# Fitting a minibinder to a Mor family protein

A leucine sits on a loop between a glycine and a histidine, offering its oily side chain to a partner. That loop and the helices beside it form the binding site on our target, a Mor transcription activator family protein from Morganella morganii.

Target sequence: MTDLEKVEHLLPDTLRQIAALTGYPATLKLIDAFGGTTFTFVKGLHPAGLKRLEQLSCIVGRDAAVALSAHFAGTEVYIPNAAAAMREMRNRNFITDVTSLCSRGYSRRQAVRELCPRYGFSDRIGWKLLTSVSGGGCGAVPVQSGLF

Starting minibinder, 93 residues: DDDSEKALRIFDLYVELLERRLRRIEERSEEEGGSKKFKKEAVKTLTSMEKFFRDLYESFMEVVGSDKEVSKEGRRKYRALMKKMEKLRKKYQ

Every structure and binding effect here is a computational prediction, with no experimental measurement behind it.

Two binder helices face the site. On helix 1, I10 and F11 meet that loop leucine, target L45, while L13, Y14 and L17 lie along the target helix carrying R62, V66, A67 and A70. Helix 2 runs from F52, against target A70, to E62 and V63, against target H46. Each candidate is made from the best design so far and compared with it, and all mutations are in the binder.

## 1. K6R/L56K

Problem: What happens when K6R swaps one positive side chain for another and L56K adds a charge to helix 2?

Solution: The pair is predicted to destabilize the complex and is dropped. K6 only grazes target L50 and E54, whereas L56 rests against target L45. The candidate cannot be placed reliably, so its contacts are unknown. A charge beside that leucine may be costly, but neither mutation is tested separately.

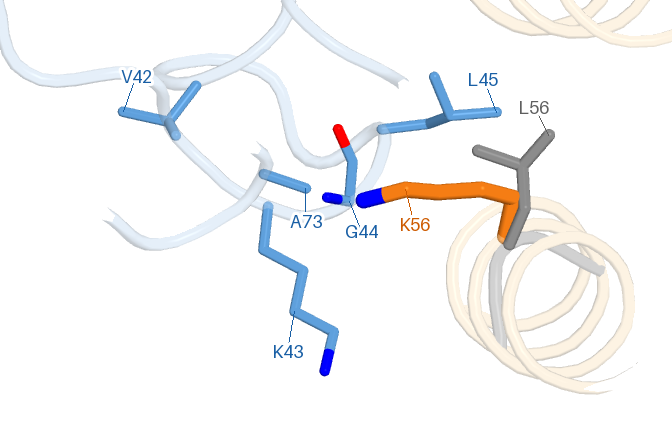
L56K laid onto the earlier design's pose near target G44 and L45, with the old side chain gray, the new one orange and target residues blue. In every panel, a dashed line is a polar contact in that particular model; the discussion ignores those that don't recur across predictions.

## 2. F52N

Problem: How does the design respond to F52N, which trades an aromatic ring on helix 2 for a small amide?

Solution: It comes out behind in the prediction, so the starting design stays. F52 covers target A70, and losing that nonpolar contact is a plausible cause, though the modelled arrangement is too uncertain to show what asparagine does.

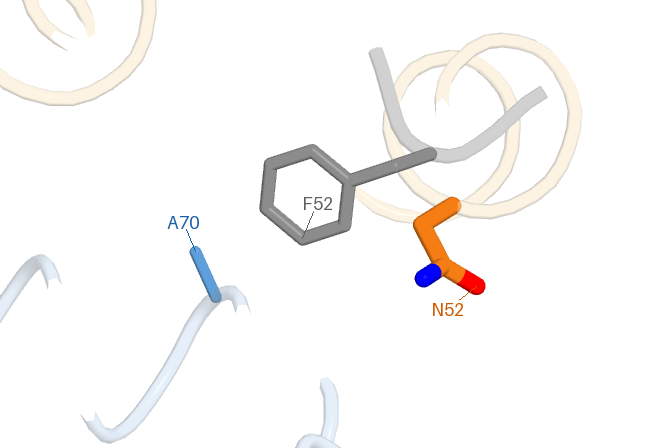
F52N beside target A70.

## 3. K6L/S59F

Problem: What comes of adding a hydrophobic side chain to each helix with K6L/S59F?

Solution: This candidate also falls behind in the prediction and is set aside. The small S59 fits against target G44 and hydrogen bonds to the backbone of L45. Phenylalanine has no hydroxyl and might crowd the loop, but no dependable structure emerges, and K6L could contribute.

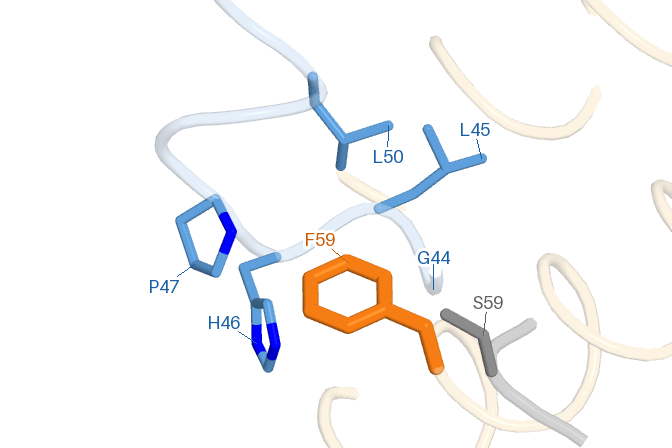
S59F with target G44, L45, H46, P47 and L50.

## 4. D3N

Problem: Does it matter if D3N removes a negative charge at the start of helix 1?

Solution: The prediction is about level, and D3 stays. Aspartate only brushes target P47 and L50, and asparagine brushes L50 alone, so there seems to be little at stake.

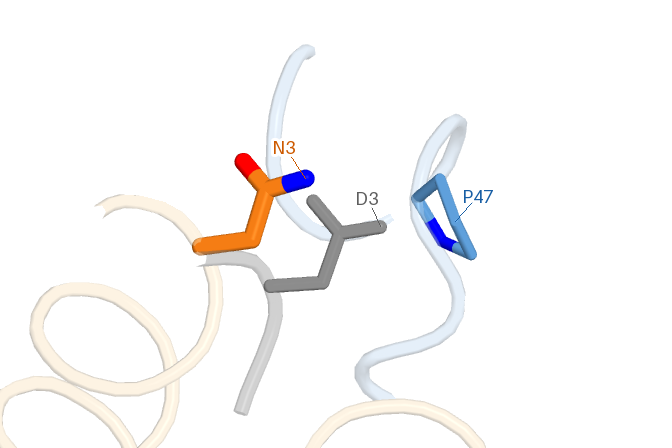
D3N near target P47.

## 5. L17H/F52N

Problem: What if L17H/F52N makes a hydrophobic position on each helix more polar?

Solution: The pair is predicted to stabilize the complex greatly and becomes the best design so far. Where F52 simply leans on target A70, N52 hydrogen bonds to the backbone of A70 and H71 and touches A73. An amide suits this spot, since backbone groups at the end of a helix often lack partners.

On helix 1, H17 keeps the contact with target A67 that L17 makes along with V66. Binder Y14 gains target S69 and L56 gains target G44, while I10 loses target L53. Because F52N alone falls behind, L17H evidently matters, perhaps by letting the binder settle where N52 can reach its partners. Whether L17H helps alone is untested.

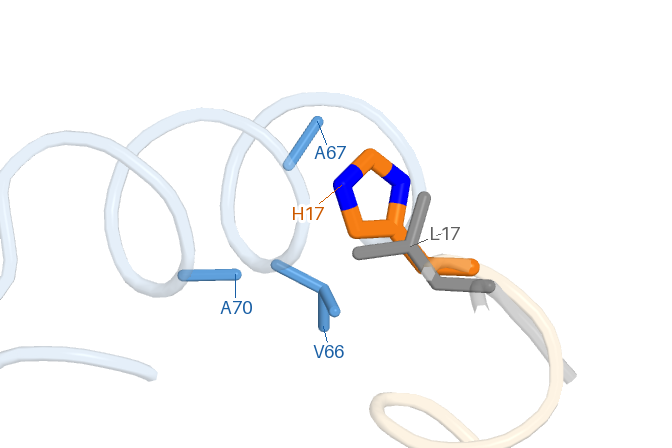
L17H alongside target V66, A67 and A70.

## 6. Y14R/L56F

Problem: How does Y14R/L56F fare, taking an aromatic ring from helix 1 and adding one to helix 2?

Solution: It comes out far behind in the prediction and is discarded. Y14 lies across target V66, S69 and A70, and L56 fits against target G44 and L45. Arginine may suit the first, largely nonpolar patch poorly, and phenylalanine may be too bulky for the second. With no trustworthy placement for the candidate, both ideas remain guesses.

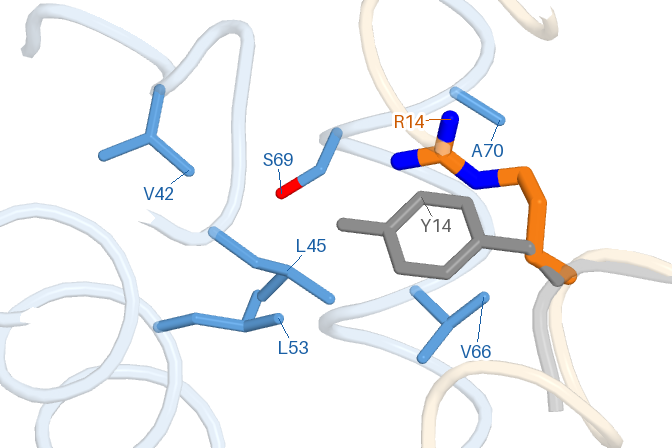
Y14R with nearby target residues, including V66, S69 and A70.

## 7. I10Y

Problem: What does I10Y do by putting a longer, aromatic side chain on helix 1?

Solution: It is predicted to stabilize the complex and is carried forward with L17H/F52N. I10 touches target L45 and L50. Y10 gives up L50 but keeps L45, extends to L53, E54, R62 and V66, and hydrogen bonds to E54 and S57. Tyrosine probably fits because this patch offers nonpolar surface for its ring and polar partners for its hydroxyl.

Elsewhere, binder D3 settles against target P47, F11 leaves target L45, and S59 trades a hydrogen bond with target H46 for packing. Binder R9 also approaches target R62, a possible repulsion.

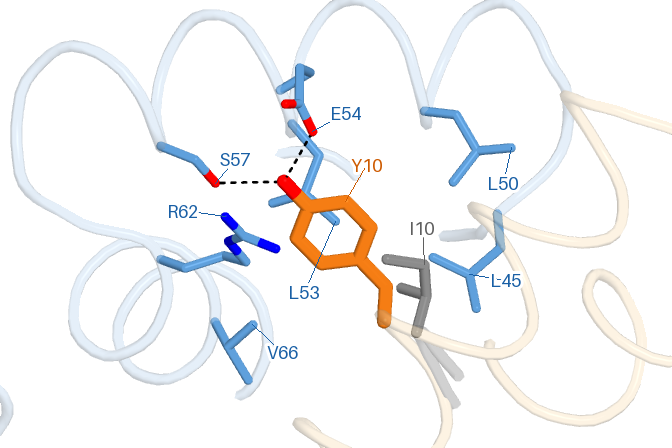
I10Y among target L45, L50, L53, E54, S57, R62 and V66.

## 8. K6E/F60Y

Problem: What follows when K6E/F60Y reverses a charge on helix 1 and adds a hydroxyl on helix 2?

Solution: Predicted stability hardly moves, and neither mutation is kept. E6 touches target L50 as lysine does, although its charge now lies near the similarly charged target E54. Y60 preserves the contact with target L45. The retained packing may explain the tie.

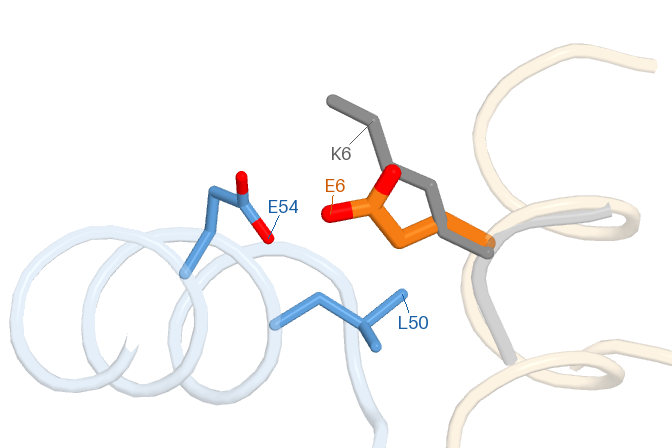
K6E next to target L50 and E54.

## 9. E62Q

Problem: Does neutralizing a glutamate on helix 2 with E62Q make a difference?

Solution: The two designs come out about even in the prediction, so E62 remains. Glutamine still hydrogen bonds to target H46, although it and binder V63 no longer press against that histidine. The negative charge appears dispensable.

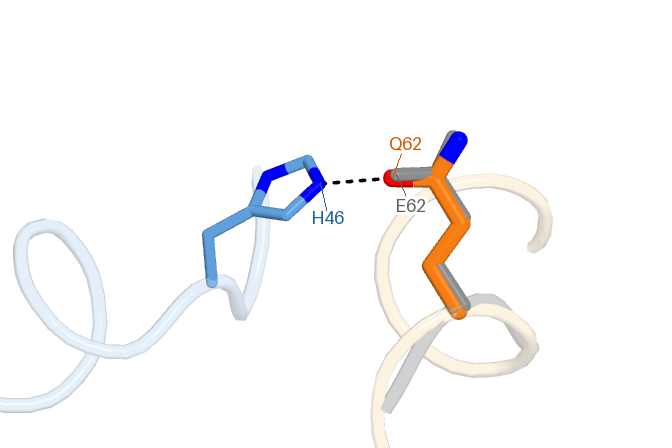
E62Q beside target H46.

## 10. L56E

Problem: What is the effect of L56E, which puts an acid in place of a leucine on helix 2?

Solution: The mutation is predicted to destabilize the complex, and L56 is retained. E56 stays against target G44 and hydrogen bonds to its backbone, but loses leucine's contact with L45. Among other shifts, binder N52 loses its bond to target H71, Y14 leaves target S69, and F11 regains target L45. The new bond probably cannot repay the lost packing and the cost of partly burying a charge.

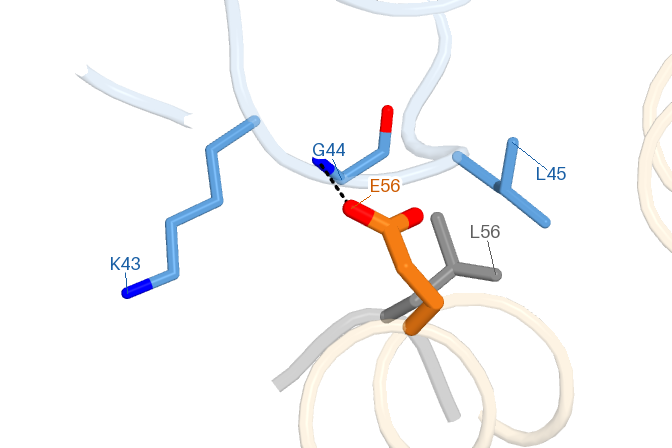
L56E by target K43, G44 and L45.

## 11. K6W/Y10V

Problem: What if K6W/Y10V enlarges one helix 1 side chain and shrinks another a turn away?

Solution: The prediction puts this candidate far behind, and it is dropped. W6 touches target L50, just as K6 does. V10 reaches only target L45 and L50, giving up tyrosine's broad coverage and its bonds to E54 and S57. Binder N52 also loses its bond to target H71. Y10V is the likelier cause, though the pair does not isolate it.

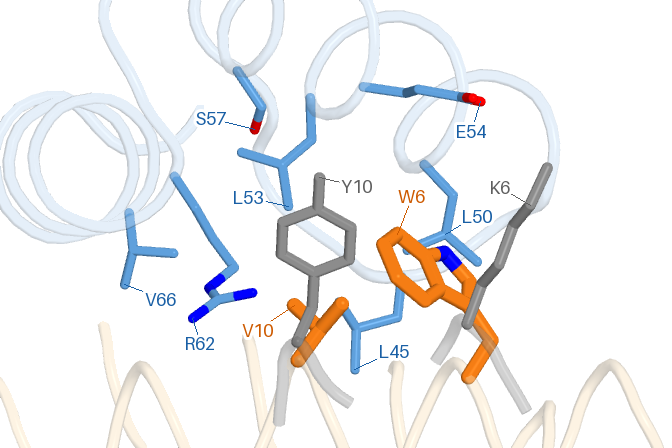
Y10V and K6W with target residues including L45, L50, E54 and S57.

## 12. D3N

Problem: How does D3N behave now that the binder carries I10Y/L17H/F52N?

Solution: Again the prediction is essentially unchanged, and the mutation is not adopted. Aspartate and asparagine both rest on target P47, a contact that should not require a charge.

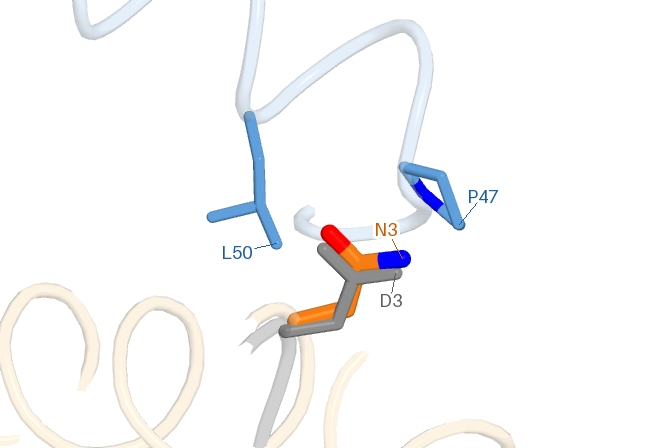
D3N near target P47 and L50.

## 13. D3N/V63T

Problem: What happens when D3N is joined by V63T, which swaps a methyl for a hydroxyl on helix 2?

Solution: The pair roughly ties in the prediction and is left out. N3 stays on target P47, while T63 exchanges valine's contact with target H46 for a hydrogen bond to the L45 backbone. Gain and loss may simply cancel.

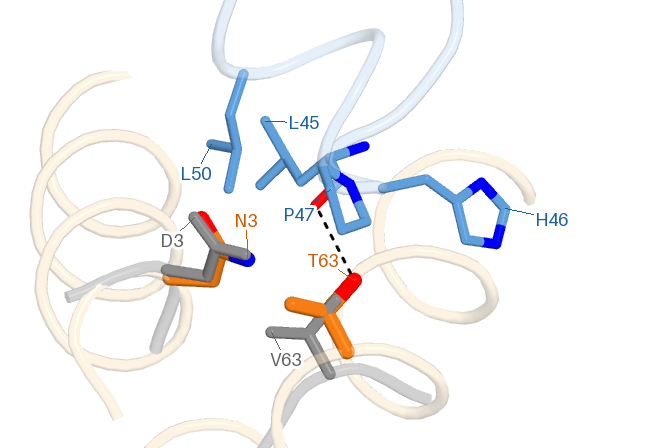
V63T and D3N with target L45, H46, P47 and L50.

## 14. N52M/S59L

Problem: How does helix 2 fare with two polar side chains turned hydrophobic by N52M/S59L?

Solution: The change is predicted to destabilize the complex and is rejected. M52 touches target A70 without asparagine's backbone bonds to A70 and H71. L59 lies against target K43 and G44 without serine's bond to the L45 backbone. Nonpolar contact seems a poor substitute for these bonds, although the cost cannot be split between the mutations.

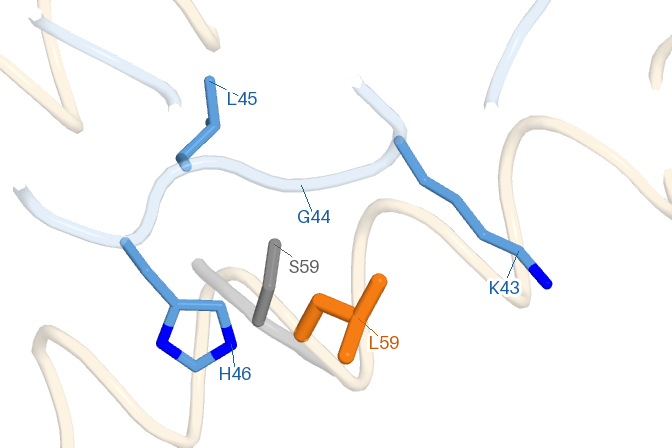
S59L along target K43, G44, L45 and H46.

## 15. F60P

Problem: What does F60P do by placing a proline in helix 2?

Solution: The candidate finishes about level in the prediction, and F60 stays. Phenylalanine leans on target L45, whereas proline only skims L45 and H46. Binder D55 also loses its salt bridge to target K43. Proline usually strains a helix, and the contacts do not explain why it is tolerated.

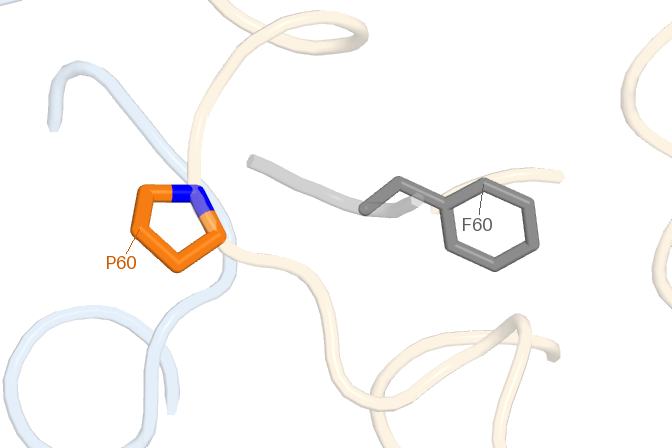
F60P with the old binder laid onto the new pose and no target residue close enough to draw.

## 16. D3N/L56V

Problem: What results from D3N/L56V, which neutralizes the aspartate and shortens a helix 2 leucine?

Solution: Predicted stability is much the same, so the best design so far stands. V56 loses target G44 but holds L45, and N3 touches target L50 as well as P47. Set against L56E, this suggests that nonpolar contact with target L45 matters more here than contact with G44.

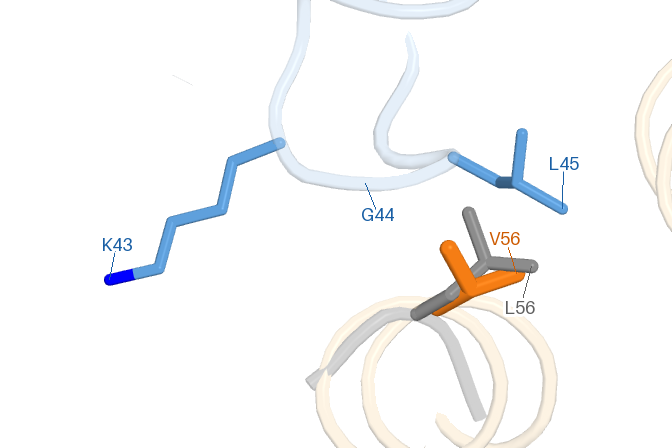
L56V by target K43, G44 and L45.

## 17. E62L

Problem: Does the balance shift when E62L replaces a helix 2 acid with a hydrocarbon side chain?

Solution: The prediction shows no real shift, and E62 is kept. Glutamate hydrogen bonds to target H46, while leucine finds no lasting partner. Binder S59 and V63 also slip off that histidine, hinting that it contributes little.

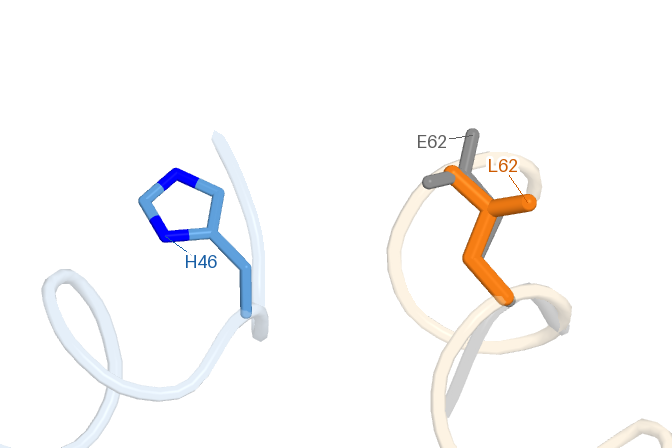
E62L near target H46.

## 18. E62P

Problem: What about proline at the same position, with E62P?

Solution: This too comes out about even in the prediction and is not kept. P62 has no consistent contact with the target, and binder V63 again leaves target H46. As with glutamine and leucine, the side chain here seems to matter little.

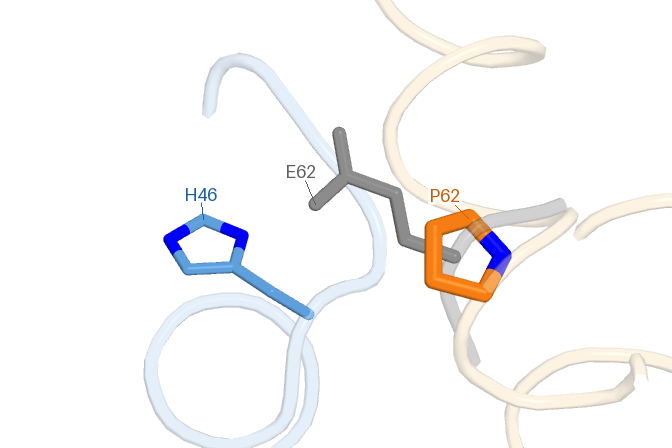
E62P near target H46.

## What this target wants from a binder

The best design overall is candidate 7, which carries I10Y/L17H/F52N. It comes out far ahead of the starting design in the prediction, and its interface is modelled with confidence.

Final sequence: DDDSEKALRYFDLYVEHLERRLRRIEERSEEEGGSKKFKKEAVKTLTSMEKNFRDLYESFMEVVGSDKEVSKEGRRKYRALMKKMEKLRKKYQ

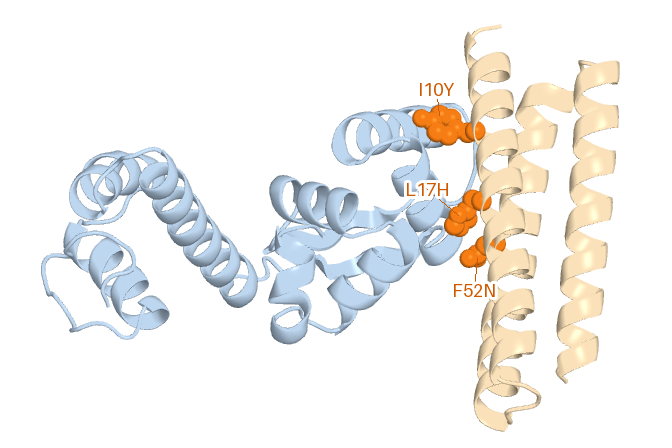
The whole final complex, with the target pale blue, the binder pale orange and the side chains that differ from the start as orange spheres.

On helix 1, the predictions favor tyrosine at position 10, spanning target L45, L53 and V66 while hydrogen bonding to E54 and S57. They favor H17 together with N52, whose amide meets the target backbone at A70 and H71. Position 56 does best with a modest aliphatic side chain, leucine or valine, against target L45. Binder Y14 and the small, polar S59 also look worth keeping, though the evidence comes only from paired mutations.

Binder positions 3, 60, 62 and 63 tolerate the replacements tried, without gain. The predictions argue against a charge at 56, asparagine at 52 without H17, and a short aliphatic residue at 10. More tentatively, they discourage arginine at 14 and bulky hydrophobic side chains at 59.